Biochemist: A tyrosine on one helix of our target, a thioredoxin from Hyphomicrobiales, touches both chains of the starting antibody Fv.

The target sequence is: MTEADTAAADTAARVRAIACPACHRVTPVPAGTDARALSCPACGGPLFTGKPMTLTAESFTAHTSESDLPLVIDFWADWCGPCKTMAPVFEALAAEFEPHVRFAKVDTDKERELADYFRISSIPTLSFIANRNEVARVAGAMFAGDLRRWLYDALSRADEAK

The starting Fv is: VH: QVQLVQSGAEVKKPGASVKVSCKASGYTKAYGRINWMRQAPGQGLEWMGWIRLESGRTTYADKFQGRVTFTLDTSISTAYMELSRLRSDDTAVYYCARGESPLGNDLDYWGQGTLVTVSS VL: DVVMTQSPLSLPVTLGQPASISCRSSQSLVFVGGNIELHWYLQKPGQSPQLLIYLFSRRASGVPDRFSGSGSGTDFTLKISRVEAEDVGVYYCMQAWGRPYTFGQGTKLEIK

Folding the sequences together gives this model.
């Protein structure tokens, strides 16, 4: 443990940067750690809640450019019927895919700057982000089977892009 | 209507430190990045890092790590850049800048620049 | 580090004629949301840089429509359809895809 660590420096444990869903502080997490059980060292809340988080312009950078987690974003609005139909499906899949994917929602009425940045022209729209790149995007509500399949395909694309 | 006003020119000896201020006005957002750049005489622009307004988190370019410190005084809407152990090749105009996009990297607004001259 | 290479470095232009400045990155600048983190600045003599084009093709507020940006993941072009006297200065591209953020060498535009 405390010996000359030339080998440790050469094989340093891989670390993943994970942004807290509540306070948005970025925390280094050693590879191989069961992140589902971890708490944020800054705010004490769980790093994974099993539910989608709300993403805003203020928290955006932490979860995109500063986090190593794949991120799926549901762009929605309260007036959007198909968005509301898909919401419980999206929530259930968040519980299924954590800790491998961060699920987030953007209210396009409140976050016009984010909607504009992503060029959102219809809702719902899902965007899957990995390695600071948009790997996949789809417009329109999906049922659980199709959404699950879309998520696995996006994860596969993200792995190939590494 | 966003304005960034920097402190005045400074002349320093090698080994000293300098602290440049950048005061913001016309702002309504409590979040985002203040970026710092420099430009040596007759040369191009070099990014030094940023500080986030909402948290005080900093990122420094590796070249300056250990010599530069960014800080905030939110009560007077002012960001600071302090560069220590100055060398003659630190002579440059230093700029603060901020963007309005969600990432804040588009650098819409620049301070007027602060000339720092390091000479023996 | 991502290297940004501009050409030409010196660009003399006749008033009223078009101008074109090239910027090439050492890697793709495609980012979150399908945006391309490439920005263009003009530094007029004795002034701070000013934003012209952000996200490779979007004009900043107040920038005349004679300025346009285009490109793909690694190759970018700034065009001025009709050069005016006020366009004199040094043009920089900047990538903000990855740290450290880096600028091109600059292109000095002059009226000949």
């Amino acid at each position: 443990m405390t010996e000359a660590d030339t080998a440790a420096a050469d094989t340093a444990a891989r670390v993943r940067a994970i942004a807290c869903p509540a306070c948005h502080r970025v925390t280094p997490v050693p590879a191989g750690t069961d992140a589902r059980a971890l708490s944020c060292p800054a705010c004490g809340g769980p790093l994974f809640t099993g539910k989608p988080m709300t993403l805003t312009a203020e928290s955006f950078t932490a979860h995109t450019s500063e986090s190593d987690l794949p991120l799926v974003i549901d762009f929605w609005a309260d007036w959007c019927g198909p968005c509301k139909t898909m919401a419980p499906v999206f929530e259930a899949l968040a519980a299924e895919f954590e800790p491998h994917v961060r699920f987030a929602k953007v209210d396009t009425d409140k976050e016009r700057e984010l909607a504009d940045y992503f060029r959102i022209s219809s809702i719902p729209t899902l965007s899957f982000i990995a390695n600071r790149n948009e790997v996949a995007r789809v417009a329109g509500a999906m049922f659980a089977g199709d959404l699950r399949r879309w998520l696995y395909d996006a994860l596969s694309r993200a792995d190939e892009a590494k | 209507q966003v304005q960034l006003v920097q402190s005045g020119a400074e002349v320093k000896k090698p080994g000293a430190s300098v602290k440049v201020s950048c005061k913001a006005s016309g702002y309504t957002k409590a979040y985002g990045r203040i970026n710092w750049m420099r430009q040596a005489p007759g040369q191009g622009l070099e990014w030094m890092g940023w500080i986030r307004l909402e948290s005080g988190r900093t990122t420094y370019a590796d070249k300056f790590q250990g010599r530069v410190t960014f800080t905030l005084d939110t009560s007077i809407s002012t960001a600071y850049m302090e560069l220590s152990r100055l060398r003659s090749d630190d002579t440059a105009v230093y700029y603060c800048a901020r963007g309005e996009s969600p990432l804040g990297n588009d650098l819409d607004y620049w301070g007027q620049g602060t000339l720092v001259t390091v000479s023996s | 580090d991502v290297v940004m290479t501009q050409s030409p470095l010196s660009l003399p232009v006749t008033l009223g004629q078009p101008a074109s400045i090239s910027c090439r990155s050492s890697q793709s600048l495609v980012f979150v949301g399908g945006n391309i983190e490439l920005h263009w600045y003009l530094q007029k003599p004795g002034q701070s840089p000013q934003l012209l084009i952000y996200l490779f093709s979007r004009r900043a507020s107040g920038v005349p429509d004679r300025f346009s940006g285009s490109g793909s993941g690694t190759d970018f072009t700034l065009k001025i359809s009709r050069v005016e006297a006020e366009d004199v200065g040094v043009y920089y591209c900047m990538q903000a895809w990855g740290r450290p953020y880096t600028f091109g060498q600059g292109t000095k535009l002059e009226i000949k």

Structural biologist: Every structure and outcome here is computed, and none is measured experimentally. H: and L: mark the binder's heavy and light chains, each numbered sequentially. Target residues, like that tyrosine, Y117, have no prefix.

Biochemist: L:E37, in CDR-L1, hydrogen-bonds to Y117. If we introduce L:E37L, should we expect an improvement?

Structural biologist: No, expect a decline. The variant has no reliable pose, but leucine cannot form that hydrogen bond, so Y117 probably prefers a polar partner here. The starting design remains our baseline, the best so far.

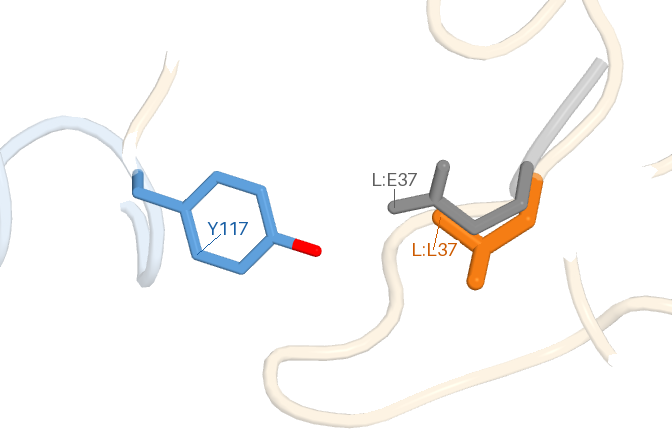
L:E37L is shown beside Y117, with the old side chain gray, the new one orange and the target blue. Throughout, dashed lines are the polar contacts of just the one model drawn; some don't hold up in repeat predictions, and the text doesn't count them.

Biochemist: L:G33 grazes F118, R119, E134 and R137. Is it correct to say that L:G33I outperforms the baseline?

Structural biologist: No, it is predicted to underperform, and its placement is uncertain. A branched side chain may crowd this spot, or the loop may need glycine's flexibility.

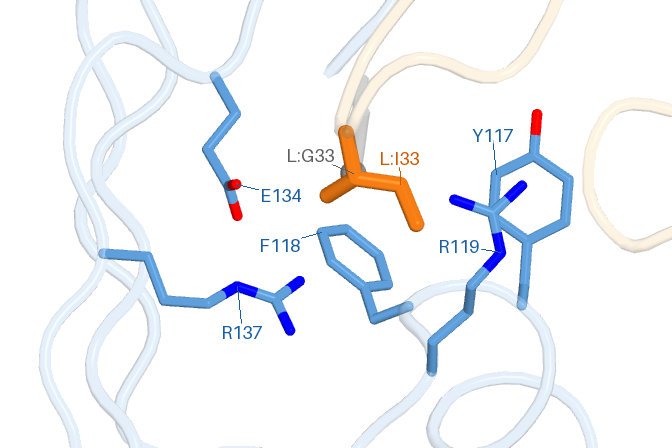
L:G33I is shown with Y117, F118, R119, E134 and R137.

Biochemist: H:Y31 rests against A57 and E58, while H:E54 just reaches E58. Does combining H:Y31K and H:E54Y with L:G33R, at that same glycine, weaken or strengthen association?

Structural biologist: It weakens the predicted association, leaving no dependable pose. Losing the glycine or the aromatic packing could matter, but I cannot separate the three replacements.

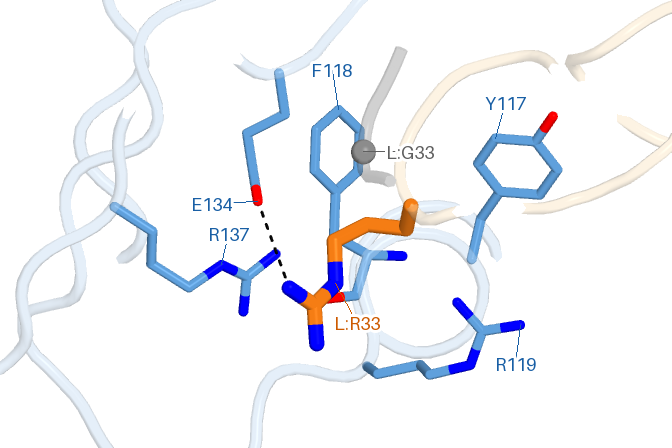
L:G33R is shown with Y117, F118, R119, E134 and R137.

Biochemist: H:R33 forms a salt bridge with E66. L:V32 packs against F60, F118, I129 and R132, and shares a backbone hydrogen bond with R132. After H:R33K, L:V32N and L:G33P, how well does the Fv bind?

Structural biologist: Less well, by prediction, with unresolved contacts. Asparagine brings a polar amide to a largely hydrophobic patch, proline constrains the loop, and lysine alters the salt bridge's geometry. Any of these might contribute.

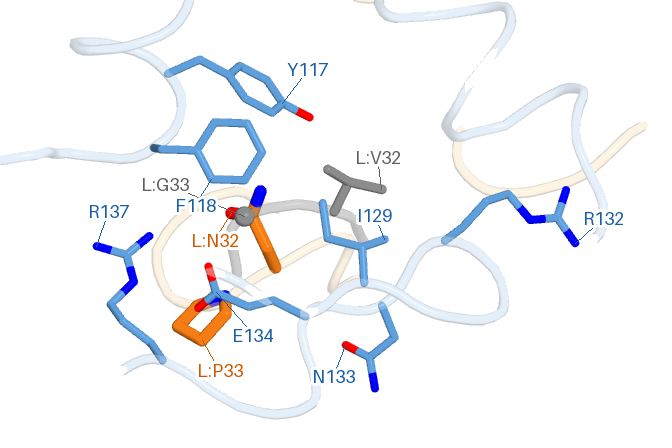
L:V32N and L:G33P are shown with target residues including F118, I129 and R132.

Biochemist: L:G34 lightly touches R119 and E134. If we combine L:G34K with L:V32L at the hydrophobic patch and L:E37F beside Y117, should binding improve?

Structural biologist: No, expect a large decline. No trustworthy pose emerges. All three replacements add bulk to CDR-L1, and phenylalanine gives up the hydrogen bond to Y117, so the loop may no longer fit.

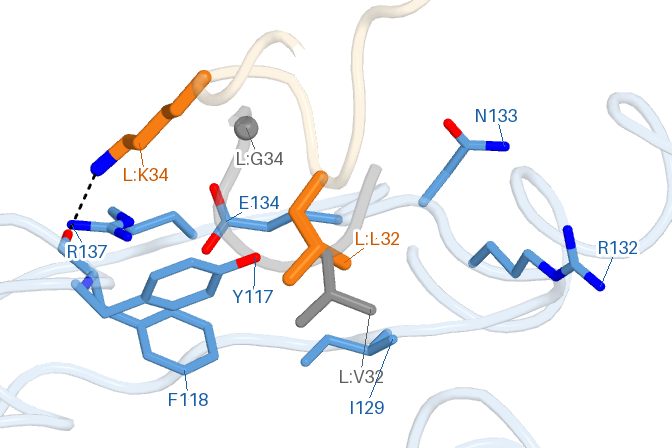
L:V32L and L:G34K are shown with target residues including Y117, F118, I129 and E134.

Biochemist: H:L103, in CDR-H3, lies against F60 and T61. Does H:L103V, paired with L:V32N at the hydrophobic patch, outperform the baseline?

Structural biologist: It underperforms in the prediction and cannot be placed confidently. Both original residues touch F60, so poorer packing there is plausible, though this pair does not tell us which replacement is responsible.

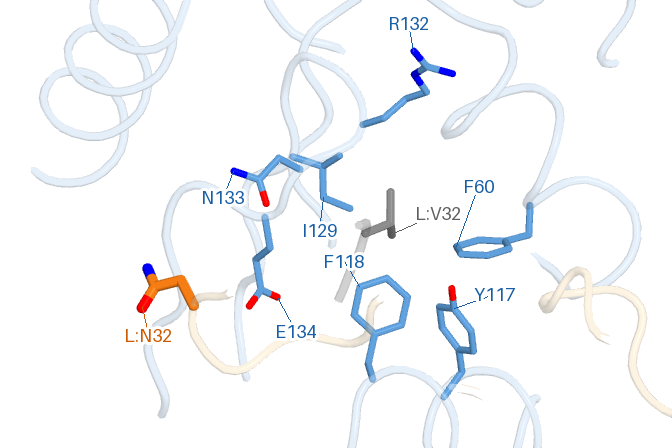
L:V32N is overlaid on the earlier design's pose near F60, F118, I129 and R132.

Biochemist: Does L:V32E alone, replacing the valine against F118 and I129, weaken or strengthen association?

Structural biologist: It greatly weakens the computed association. There is no reliable geometry to inspect, but burying a carboxylate among hydrophobic side chains is generally costly, and that is the likely reason.

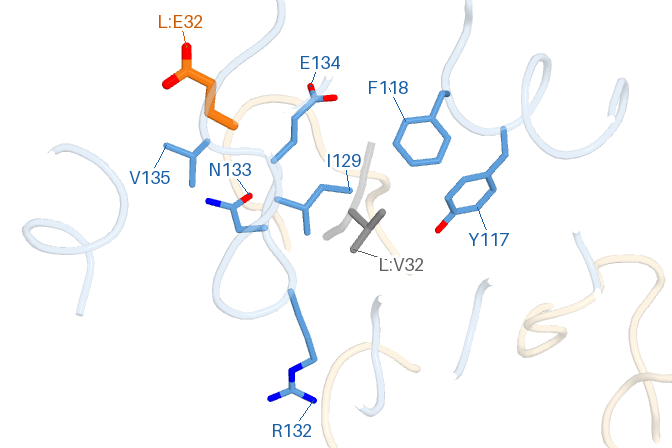
L:V32E is overlaid on the earlier design's pose near F118, I129, R132 and E134.

Biochemist: H:P102 nestles against F60, E113, L114 and Y117, while L:R58 sits near the similarly charged R119. After H:P102H and L:R58E, plus L:E37I at Y117's hydrogen-bond partner, how well does it bind?

Structural biologist: Predicted binding is far poorer, with no settled pose. Any relief of charge repulsion may be outweighed by histidine disturbing the proline's packing or by the lost hydrogen bond.

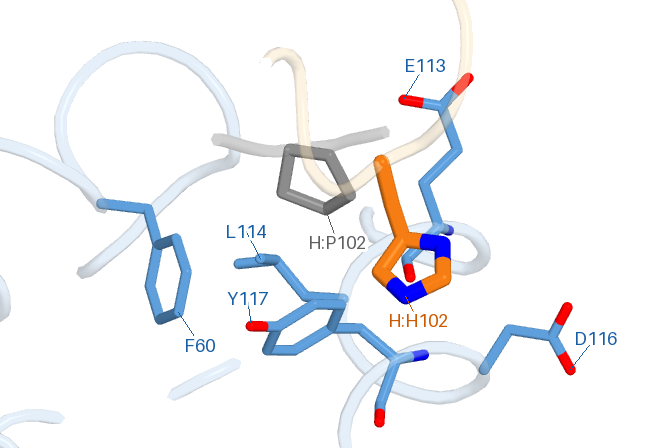
H:P102H is overlaid on the earlier design's pose near F60, E113, L114 and Y117.

Biochemist: H:R57, in CDR-H2, touches V26 and forms a salt bridge with E66. Should we expect H:R57K to improve things?

Structural biologist: No, expect a decline. The new contacts are uncertain, but lysine keeps the charge, which suggests that shape or hydrogen-bonding pattern matters here. The starting design is still the baseline.

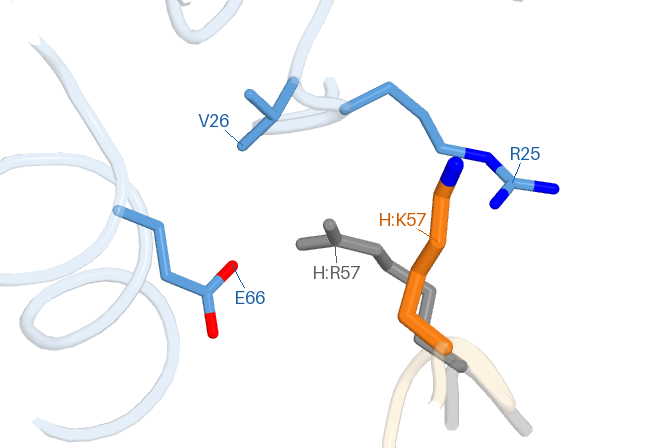
H:R57K is shown with R25, V26 and E66.

Biochemist: L:W97, in CDR-L3, packs against R132 and hydrogen-bonds to it through its own backbone. Does L:W97H, together with H:R57N beside E66 and H:L103M beside F60, outperform the baseline?

Structural biologist: Yes, by a wide predicted margin, and it becomes the baseline. H:N57 packs against R25 and hydrogen-bonds to it. H:M103 keeps F60 and T61 and adds Y117, while L:H97 rests on R132 and hydrogen-bonds to that residue's backbone. Elsewhere, H:R33 gains packing with T61, H:W50 with E66 and L:F31 with Y117, although L:L55 leaves Y117. The interface seems to fit better overall, but no single replacement can take the credit.

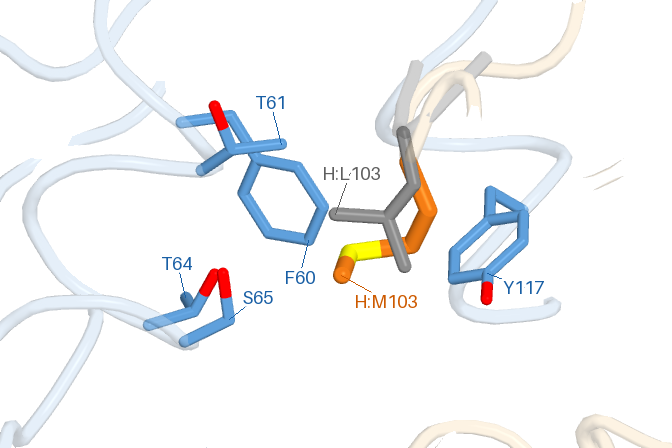
H:L103M is shown with F60, T61, T64, S65 and Y117.

Biochemist: In this baseline, H:R52 hydrogen-bonds to T61 and forms a salt bridge with E66, while L:G98 has no consistent contact. Do H:R52S and L:G98Q together weaken or strengthen association?

Structural biologist: They strengthen the modelled association, and both carry forward. H:S52 hydrogen-bonds to E66, and L:Q98 to the backbone of N131. H:W50 adds packing with S65 and a hydrogen bond to E66, and H:N57 trades its bond to R25 for one to the backbone of H24. H:Y31 loses A57, and H:R33 loses its salt bridge. Neutral donors may serve E66 well enough, though the glutamine could also explain the gain.

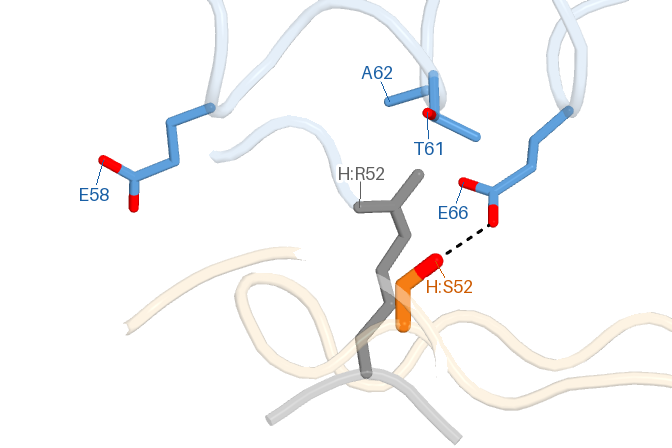
H:R52S is shown with E58, T61, A62 and E66.

Biochemist: H:M103 now contacts F60, E113, L114 and Y117. After H:M103V, how well does the Fv bind?

Structural biologist: Better than before, by prediction, making this the new baseline. Valine keeps those contacts and adds A57, perhaps because a compact, less flexible side chain seats more neatly. Its earlier appearance, in a poorer variant, comes with L:V32N and different surroundings.

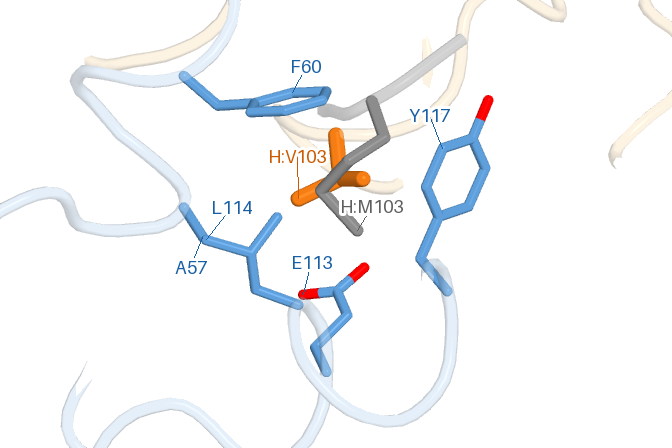
H:M103V is shown with A57, F60, E113, L114 and Y117.

Biochemist: H:E54 lies against E58, and H:N105 skims Y117 and R132. If we introduce H:E54Y and H:N105L, should we expect an improvement?

Structural biologist: No, expect no meaningful change, so the baseline stays. H:Y54 spreads across H24, E58 and S59, and L:Q98 gains packing with R132, while H:L105 has no lasting contact. Hydrogen bonds disappear between H:S52 and E66, L:G33 and E134, and L:A96 and R132. The gains and losses may cancel.

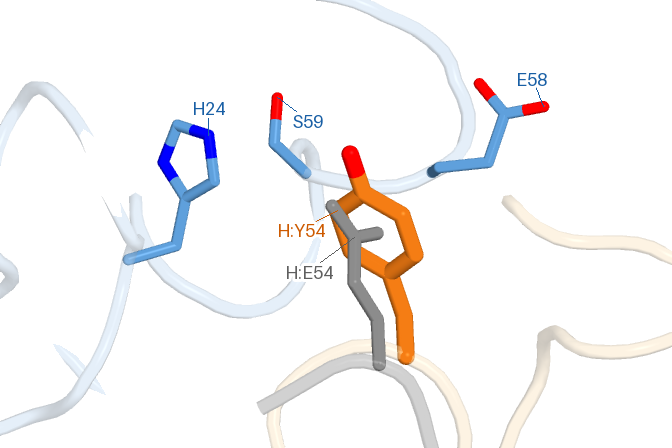
H:E54Y is shown with H24, E58 and S59.

Biochemist: L:V32 now packs against Y117, F118, I129 and E134. Is it correct to say that L:V32N alone outperforms the baseline?

Structural biologist: No, it is predicted to fall far short. Asparagine only brushes E134 and R137. H:W50 and H:S52 lose their hydrogen bonds to E66, and H:N57 its packing with R25, although H:W50 gains T61 and L:R58 forms a salt bridge with D116. As with glutamate, a polar side chain seems unable to hold the hydrophobic patch.

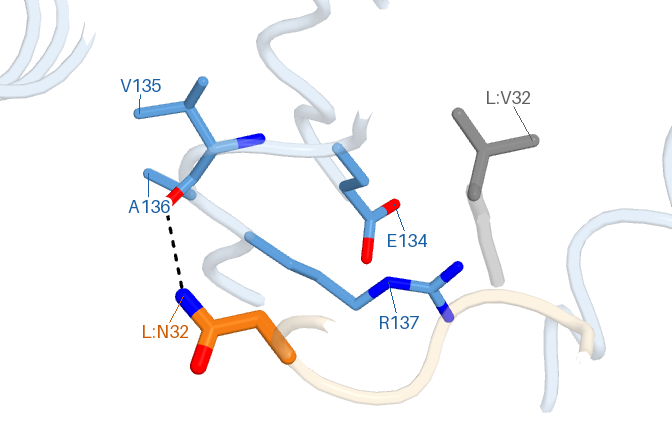
L:V32N is shown near E134, V135, A136 and R137, with the old binder overlaid on the new pose.

Biochemist: Which design is best overall?

Structural biologist: The one carrying H:R52S, H:R57N, H:L103V, L:W97H and L:G98Q. It is predicted to bind far better than the start, and its interface is modelled with confidence.

Its sequence is: VH: QVQLVQSGAEVKKPGASVKVSCKASGYTKAYGRINWMRQAPGQGLEWMGWISLESGNTTYADKFQGRVTFTLDTSISTAYMELSRLRSDDTAVYYCARGESPVGNDLDYWGQGTLVTVSS VL: DVVMTQSPLSLPVTLGQPASISCRSSQSLVFVGGNIELHWYLQKPGQSPQLLIYLFSRRASGVPDRFSGSGSGTDFTLKISRVEAEDVGVYYCMQAHQRPYTFGQGTKLEIK

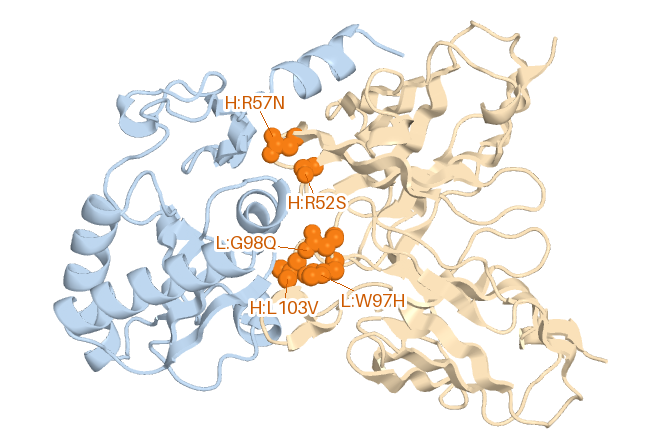
The whole final complex shows the target in pale blue, the binder in pale orange and the side chains that differ from the start as orange spheres.

Biochemist: What does this target want from a binder?

Structural biologist: The predictions favor compact hydrophobic residues around Y117: L:V32 against F118 and I129, and H:V103 against F60 and L114. They also favor a hydrogen-bond partner for Y117 at L:E37, and glycine at L:G33, whose backbone bonds to R119 and E134 in the final complex.

Around E66, the favored design uses neutral donors, H:W50, H:S52 and H:N57, while L:H97 engages R132. The replacements among these come only in groups, so their individual value is less certain, as is that of L:Q98, whose bond to N131 does not persist.

The predictions argue against polar or charged replacements for L:V32, bulk at L:G33, hydrophobic replacements for L:E37, and lysine at heavy-chain position 57.